The target was the flagellar FliJ protein: MNRSHESLIRLARFKVEGLQKQMAELDRARGSLGRKADELEQDVQREQEAAAADPQSGAAYGAYAKAVIERRENIKRSLNEVDEQAEAMRADLRAAFEELKKYELLEERRKARDRAAAQKSENDELDEAGSRMAG

The starting design was an antibody Fv, numbered sequentially along each chain: VH: QVELVQSGAEVKKPGESLKISCKGSGYSFTSYRVGWVRQAPGKGLEWMGIIYPLLNFIRYSPSFQGQVTISADKSISTAYLQWSSLKASDTAMYYCATMNLANLGRTYWGQGTLVTVSS VL: DIALTQPASVSGSPGQSITISCTGTSSDPDIEFAFSWYQQHPGKAPKLMIYDVSRRPSGVSNRFSGSKSGNTASLTISGLQAEDEADYYCSSVLFKNFRMVFGGGTKLTVL

In silico complex, binder last:
């Protein structure tokens, strides 16, 4: 039953495509987190300028600054997790390509055996015909 | 050694809320998806939905969309299945199972949580 | 529109080989099924027997084998034993939308 190479090749390609799609999802998530980090830093700049222009806003800025520290850490942690998963998924993608190549090689070897058998059969027929005619 | 441990059996009345849990260990929790599977008494296995905790991506089976809430808490490696108002028809065994997309279908299952809803 | 179809029951005698089929149907011709098989004894959790069409987890007897031709998977149990009597489910994960589907199950009876 392991002789259904065409079906296994299609499945292996489908797995590669699925992993590539997931890599693209991770890349989009990394980009989104990066934009959120940039937006946070721009917001921090605006709030610092506002606090400098109005001293009575200082207490509100302190609570804001504490929230910013927490949010920076959350974004950083999320980026690290996404990067770790991307690295692991690159290894998975390499393994999926190797599996696809394995099935493709098995199919090529089967085709080569079939061609060799056909060539031998043709050679045997030509040898038999030649023996009759040489007679 | 991937292990999933589910919360204990529950006996509830219709209309009550319930949240059951599935705690994973022995692997990186955010690297695997967690699915929920229902089995009503004497019936087959039904996929309810799945969560990817890393990105908080959740997909529900059409039959269960709006019927339950799936969630996860990465900090304690735990996935959840929740009802806001149980019905007698929710009486079933509930399994959680992990899945890594790269190892298609190589799953590890929790022991199951029996939920009984009766008046 | 995706479904996995299994026979409701199958039977065999001790020592025989039996095969349980599972046919996947989909309106999307580009869908490929990565079949898995589960064994479930009464009152027990499902046990993964075969995944990724033909792979066995450690601890699963080599009497269990899986194969696929097109969108039809086969679970073959050789040397049938009394303890093989159970319900068997095929399953697949659909990569495009990360959904999972189960067949309706097949009750194996050992006579």
């Amino acid at each position: 039953m392991n002789r259904s190479h065409e079906s296994l090749i299609r499945l292996a390609r489908f797995k590669v495509e699925g992993l590539q799609k997931q890599m693209a999802e991770l890349d989009r998530a990394r980009g989104s987190l990066g934009r959120k980090a940039d937006e946070l830093e721009q917001d921090v700049q605006r709030e610092q300028e506002a606090a400098a222009a109005d001293p009575q806003s200082g207490a509100a800025y302190g609570a804001y600054a504490k929230a910013v520290i927490e949010r920076r850490e959350n974004i950083k942690r999320s980026l690290n997790e996404v990067d770790e998963q991307a690295e692991a998924m690159r290894a998975d993608l390499r393994a999926a390509f190797e599996e696809l190549k394995k099935y493709e090689l098995l199919e090529e070897r089967r085709k080569a055996r079939d061609r060799a058998a056909a060539q031998k059969s043709e050679n045997d027929e030509l040898d038999e015909a030649g023996s009759r005619m040489a007679g | 050694q991937v292990e999933l441990v589910q919360s204990g059996a529950e006996v509830k009345k219709p209309g009550e809320s319930l949240k059951i849990s599935c705690k994973g260990s022995g692997y990186s929790f955010t690297s695997y998806r967690v699915g929920w599977v229902r089995q009503a008494p004497g019936k087959g296995l039904e996929w309810m939905g799945i969560i990817y905790p890393l990105l908080n991506f959740i997909r529900y089976s059409p039959s269960f969309q709006g019927q339950v809430t799936i969630s996860a808490d990465k900090s304690i490696s735990t996935a959840y299945l929740q009802w806001s108002s149980l019905k007698a028809s929710d009486t079933a065994m509930y399994y959680c199972a992990t899945m890594n997309l790269a190892n298609l279908g190589r799953t590890y299952w929790g022991q199951g949580t029996l939920v009984t809803v009766s008046s | 529109d995706i479904a996995l179809t299994q026979p409701a029951s199958v039977s065999g005698s001790p020592g025989q080989s039996i095969t349980i089929s599972c046919t996947g149907t989909s309106s999307d011709p580009d869908i490929e099924f990565a079949f898995s098989w589960y064994q479930q004894h009464p009152g027990k959790a499902p046990k993964l027997m075969i995944y990724d069409v033909s792979r066995r987890p450690s601890g699963v007897s080599n009497r269990f084998s899986g194969s696929k031709s097109g969108n039809t998977a086969s679970l073959t149990i050789s040397g049938l034993q009394a303890e093989d009597e159970a319900d068997y489910y095929c399953s697949s994960v659909l990569f495009k939308n990360f959904r999972m589907v189960f067949g309706g199950g097949t009750k194996l009876t050992v006579l």

All structures and binding outcomes described here were computed, and none was checked by experiment.

The first candidate combined heavy-chain R33N with light-chain R55L. Arg33 had hydrogen-bonded to target Gln22, while Arg55 had formed a salt bridge with target Glu99 and sat near the like charge of target Lys15. The candidate scored far below the starting design and could not be placed reliably on FliJ. Losing both polar links may have outweighed any relief from charge repulsion.

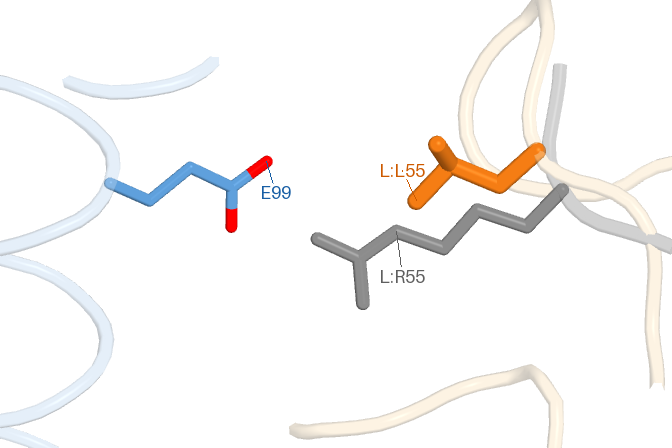
Light-chain R55L overlaid on the earlier pose near target Glu99, with the old side chain gray, the new one orange and the target residue blue. The close-ups each come from a single predicted structure, whose polar contacts are dashed; the description keeps to bonds found in a majority of the models.

Heavy-chain S31H/R33N changed two hydrogen-bonding residues in CDR-H1: Ser31, the partner of target Gln85, and Arg33, the partner of target Gln22. It was predicted to bind more weakly than the start. Its position on the target was uncertain, but asparagine may have been too short to reach Gln22, or histidine too bulky to stand in for serine.

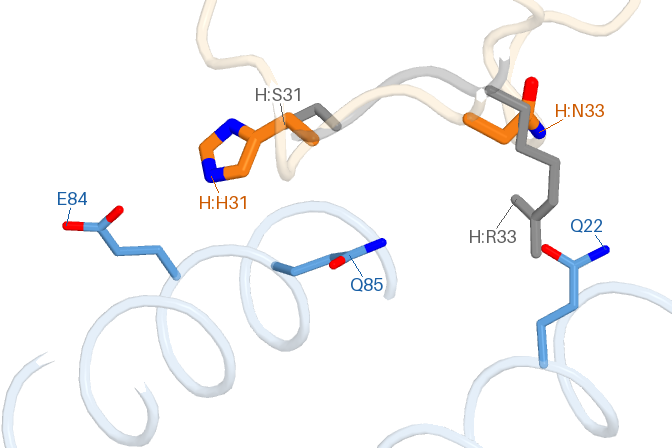
Heavy-chain S31H/R33N with target Gln22, Glu84 and Gln85.

In heavy-chain R33N/L101D, both original residues had met target Gln22, Arg33 through its hydrogen bond and Leu101 of CDR-H3 through packing. The modelled interface deteriorated sharply, leaving no dependable contacts to inspect. Disturbing two contacts with the same glutamine was a plausible cause, though the mutations could not be judged separately.

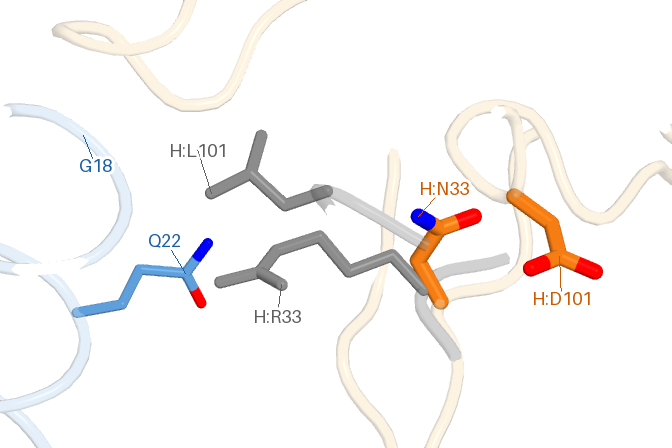
Heavy-chain R33N/L101D overlaid on the earlier pose, with target Gly18 and Gln22.

Heavy-chain L101N changed only the leucine that lay against target Gln22. This candidate scored below the start, and its binding mode was unresolved. Asparagine is close to leucine in size but polar, which suggested that the position preferred a nonpolar surface.

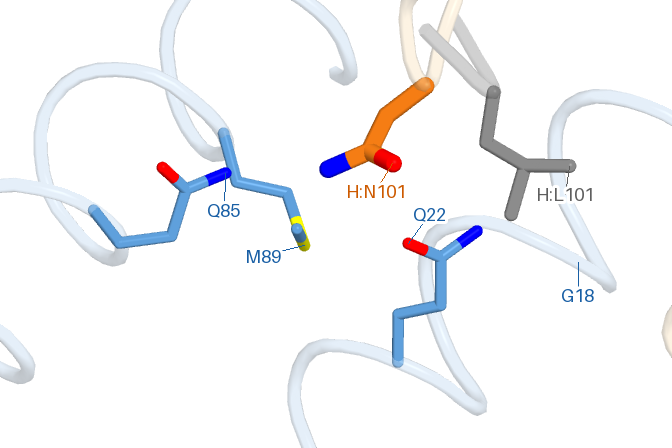
Heavy-chain L101N with target Gly18, Gln22, Gln85 and Met89.

The next candidate paired heavy-chain S31D with light-chain K96R. Ser31 had hydrogen-bonded to target Gln85, and Lys96 in CDR-L3 had rested on target Phe14 while making a backbone hydrogen bond with target Lys21. Predicted binding was much weaker than for the start, and no trustworthy arrangement emerged. Aspartate may have been repelled by the acidic stretch around target Glu81, or arginine's broad tip may have fitted poorly.

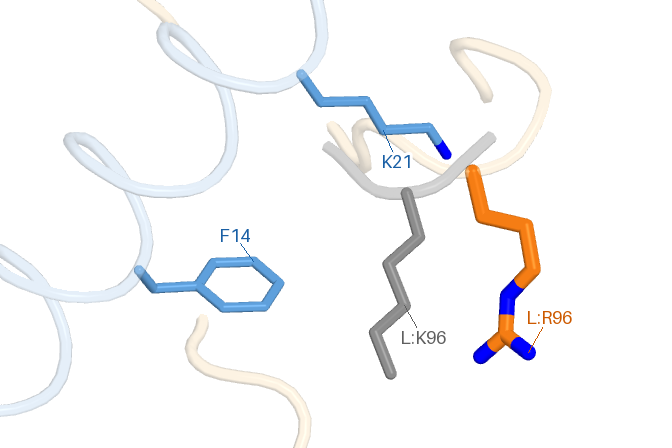
Light-chain K96R overlaid on the earlier pose, with target Phe14 and Lys21.

Light-chain D30F replaced a CDR-L1 aspartate that had only grazed target Phe14. The modelled interface deteriorated relative to the start. The complex was too uncertain to show whether the two aromatic rings met, so the contacts offered no explanation.

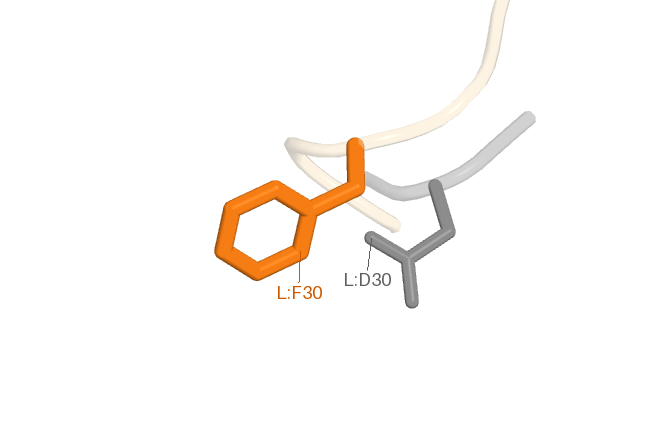
Light-chain D30F, with no target residue near enough to be drawn.

Heavy-chain A102K put a long, positive side chain in CDR-H3, where alanine had sat against target Asp92. It scored below the start and had no well-defined placement. Although the charges were complementary, there may have been too little room for lysine.

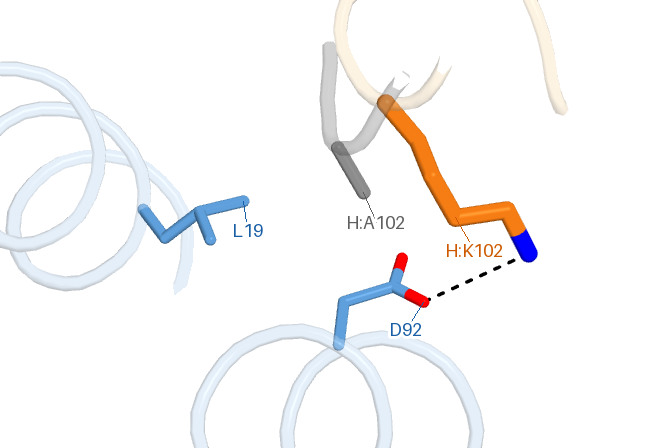
Heavy-chain A102K with target Leu19 and Asp92.

Heavy-chain Y52W/L101P altered two loops. Tyr52 in CDR-H2 had made only glancing contact with target Gln22, Leu26, Gln85 and Met89, and Leu101 had packed against target Gln22. The candidate was predicted to bind more tightly and became the best design so far, so both mutations were carried forward.

Trp52 now pressed against target Gln22, Leu26 and Met89, whereas Pro101 merely brushed target Lys15 and Gln22. Heavy-chain Leu104 left target Lys15, light-chain Lys96 lost its backbone hydrogen bond with target Lys21, and light-chain Asp52 no longer lay near the like charge of target Glu99. The larger indole ring probably covered a hydrophobic patch that tyrosine had hardly reached. Proline kept its position nonpolar and may have reshaped the loop, so neither mutation could take sole credit.

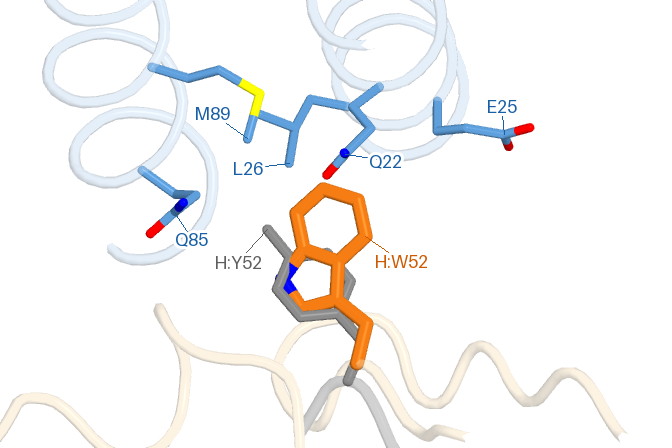
Heavy-chain Y52W with target Gln22, Glu25, Leu26, Gln85 and Met89.

Light-chain E32H changed a CDR-L1 glutamate that had hydrogen-bonded to target Ser7, formed a salt bridge with target Arg10 and lain against target Arg10, Leu11 and Phe14. The result scored below the best design so far. His32 still touched Arg10 and Phe14 but lost both polar links and the Leu11 contact, and light-chain Phe95 came away from target Phe14. A mostly neutral ring was probably a poor substitute for a carboxylate beside arginine.

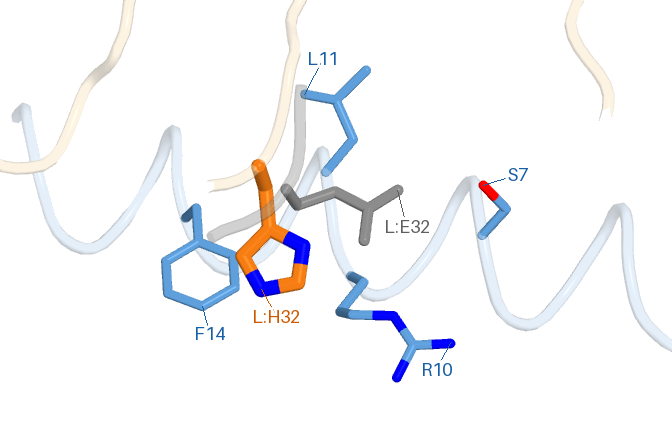
Light-chain E32H with target Ser7, Arg10, Leu11 and Phe14.

Heavy-chain R33D shortened the side chain that hydrogen-bonded to target Gln22 and reversed its charge. The modelled interface deteriorated severely, and the antibody took up no reliable position. Aspartate probably could not span the distance to Gln22, and its negative charge may have added to the cost.

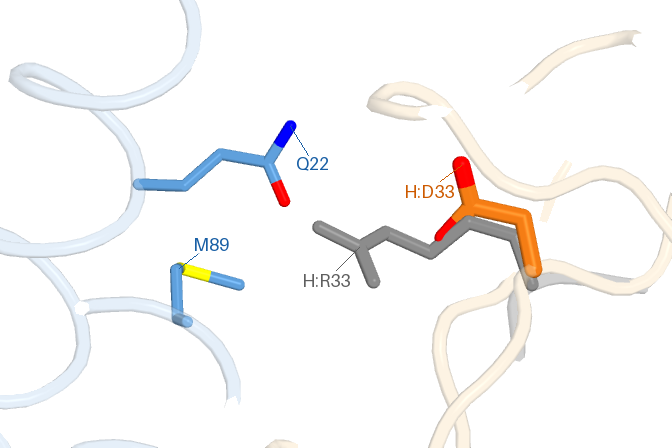
Heavy-chain R33D overlaid on the earlier pose, with target Gln22 and Met89.

Light-chain D30I/F95D replaced Asp30, at the fringe of target Phe14, and Phe95 of CDR-L3, which had covered target Leu11, Phe14 and Lys15. The candidate scored about level with the best design so far and was not adopted. Ile30 made no consistent contact, Asp95 only skimmed Phe14, and light-chain Glu32 lost its packing on that ring. Meanwhile light-chain Lys96 gained contact with target Glu17, Gly18 and Lys21, which may have offset the losses.

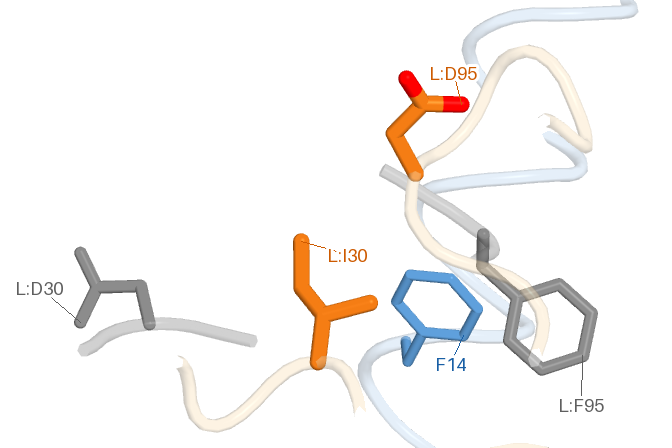
Light-chain D30I/F95D near target Phe14, with the old binder overlaid on the new pose.

Heavy-chain A102D replaced the alanine that adjoined target Asp92 and, in the best design so far, also made a backbone hydrogen bond with target Lys15. It was predicted to bind far more weakly, with no clear binding mode. Because lysine had also fared poorly here, limited space was a likely factor, perhaps compounded this time by repulsion from Asp92.

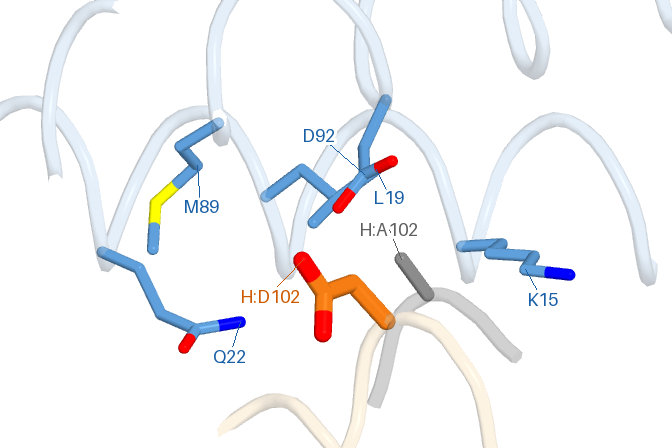
Heavy-chain A102D with target Lys15, Leu19, Gln22, Met89 and Asp92.

Heavy-chain L55W enlarged a CDR-H2 residue that had nestled against target Glu25 and Leu26. It scored far below the best design so far. The new contacts could not be established, but a rigid indole may have been too large to sit against this part of the helix.

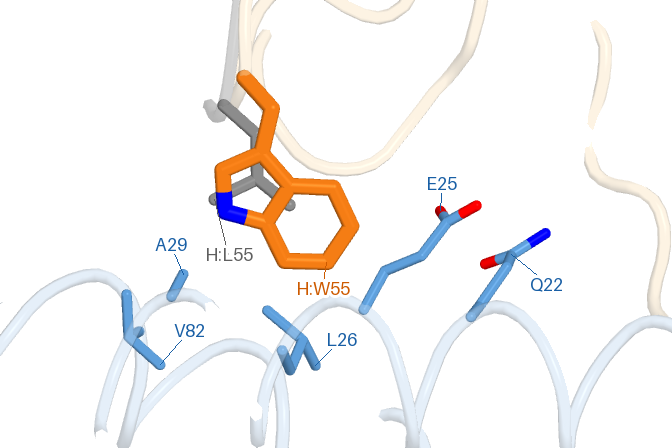
Heavy-chain L55W with target Gln22, Glu25, Leu26, Ala29 and Val82.

In the same loop, heavy-chain F57L exchanged a ring that had leaned on target Glu25 for a smaller aliphatic group. The modelled interface improved, and the mutation joined the best design so far. Leu57 touched the same glutamate, so the contacts did not explain the gain, though leucine may have fitted more comfortably along its methylene groups.

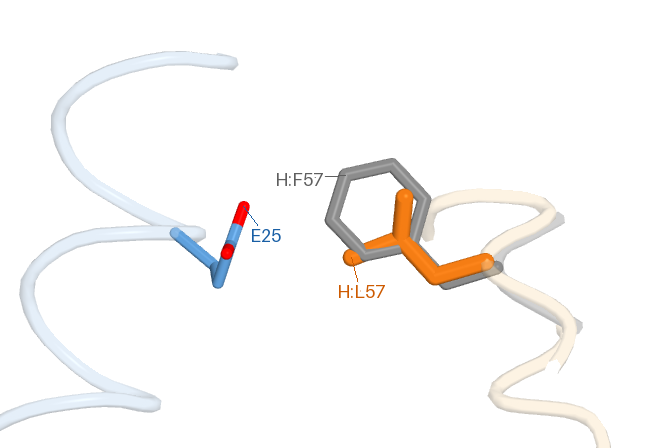
Heavy-chain F57L with target Glu25.

Heavy-chain L55F was then combined with light-chain D52E. Leu55 had packed against target Glu25 and Leu26, while Asp52 in CDR-L2 had been only marginally in contact with target Lys15. The pair was predicted to bind much more weakly than the best design so far.

Glu52 formed a salt bridge with Lys15, and Phe55 met target Leu26 and Ala29 but no longer Glu25. Heavy-chain Leu54 lost its packing against target Glu81, as did heavy-chain Leu57 against target Glu25. Together with the tryptophan result, this suggested that an aromatic ring at heavy-chain position 55 displaced its neighbours, although a cost from D52E could not be excluded.

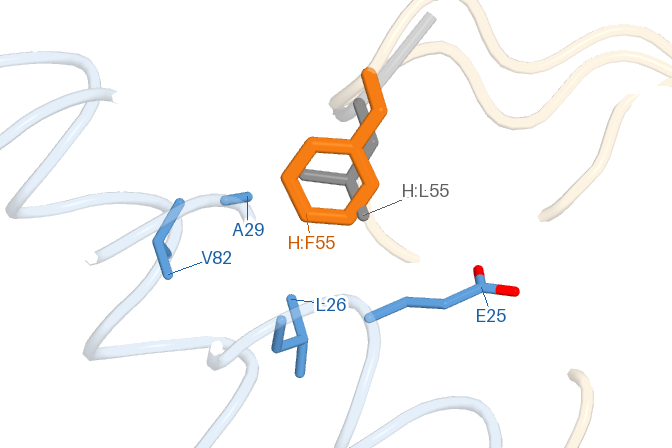
Heavy-chain L55F with target Glu25, Leu26, Ala29 and Val82.

Heavy-chain R33Q/L55I replaced the arginine hydrogen-bonded to target Gln22 and the leucine lying on target Glu25 and Leu26. This candidate scored above the best design so far, and both mutations were kept.

Gln33 preserved the hydrogen bond, and Ile55 sat against target Glu25 and Ala29. Heavy-chain Pro101 gained contact with target Leu19, and light-chain Ile31 and Leu94 closed onto target Phe14. Light-chain Phe95 left that ring, and light-chain Arg55 lost its salt bridge with target Glu99. Glutamine, one methylene longer than asparagine or aspartate, apparently had enough reach without needing a charge, while isoleucine changed the local shape without adding bulk. Their separate contributions remained unknown.

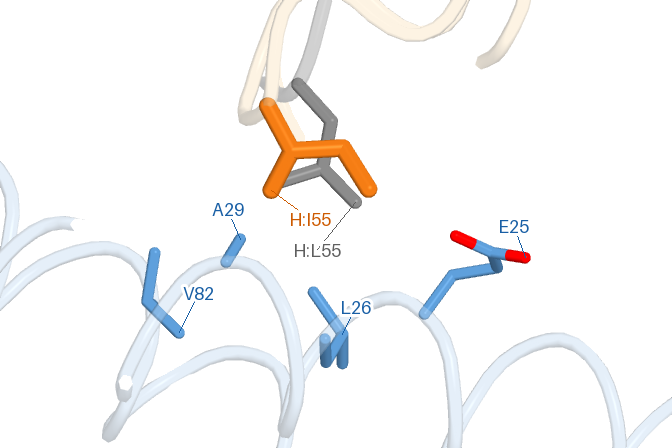
Heavy-chain L55I with target Glu25, Leu26, Ala29 and Val82.

Light-chain I31E/F98L changed Ile31, which had rested on target Phe14, and Phe98 of CDR-L3, which had spanned target Lys21, Gln22 and Glu25. The modelled interface deteriorated. Glu31 found no lasting partner, and Leu98 scarcely reached Gln22. Light-chain Phe95 picked up target Phe14 and Gly18, but packing was lost between heavy-chain Pro101 and target Leu19, light-chain Glu32 and target Leu11, and light-chain Leu94 and target Phe14. Both mutations removed nonpolar surface, and either may have loosened the fit.

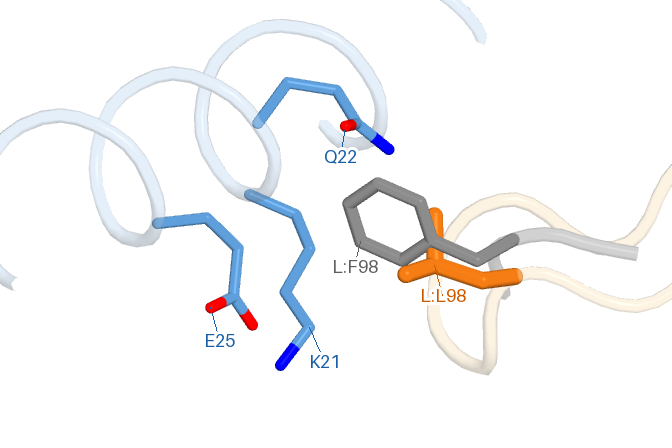
Light-chain F98L with target Lys21, Gln22 and Glu25.

The best design overall carried heavy-chain R33Q/Y52W/L55I/F57L/L101P and an unchanged light chain. It scored far above the start, and its interface was modelled with confidence.

Its sequence was: VH: QVELVQSGAEVKKPGESLKISCKGSGYSFTSYQVGWVRQAPGKGLEWMGIIWPLINLIRYSPSFQGQVTISADKSISTAYLQWSSLKASDTAMYYCATMNPANLGRTYWGQGTLVTVSS VL: DIALTQPASVSGSPGQSITISCTGTSSDPDIEFAFSWYQQHPGKAPKLMIYDVSRRPSGVSNRFSGSKSGNTASLTISGLQAEDEADYYCSSVLFKNFRMVFGGGTKLTVL

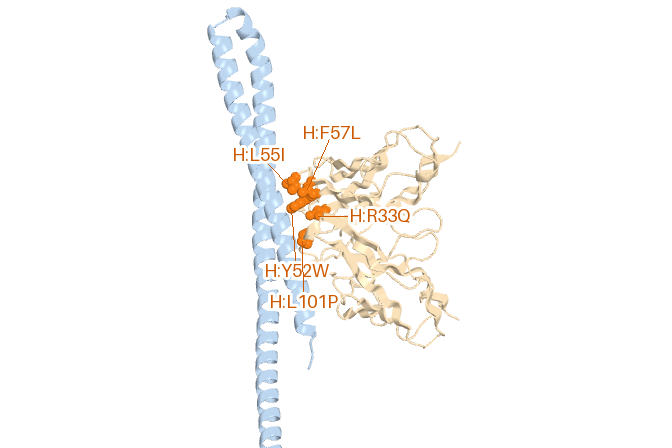
The whole final complex, with the target pale blue, the binder pale orange and the side chains that differ from the start as orange spheres.

Overall, the predictions favored a binder that fitted closely around target Gln22 and the neighbouring helical surface. At heavy-chain position 33 they favored a side chain long enough to hydrogen-bond to that glutamine. The preferred combination also placed heavy-chain Trp52 over target Leu26 and Met89, nonpolar heavy-chain Pro101 beside target Leu19, and aliphatic heavy-chain Ile55 and Leu57 along target Glu25. Heavy-chain Ser31, Leu54 and Lys74 held the region of target Glu81 and Gln85 through a hydrogen bond, packing and a salt bridge, respectively.

In the light chain, the predictions favored acidic Glu32 opposite target Arg10. The best design also surrounded target Phe14 with light-chain Ile31, Leu94 and Lys96, laid light-chain Phe98 across target Lys21, Gln22 and Glu25, and paired light-chain Asp52 and Lys96 with target Lys15 and Glu17, respectively. The choices to avoid, by the same predictions, included aromatic rings at heavy-chain position 55 and light-chain position 30, short polar or acidic residues at heavy-chain positions 33 and 101, and larger, charged replacements for heavy-chain Ala102.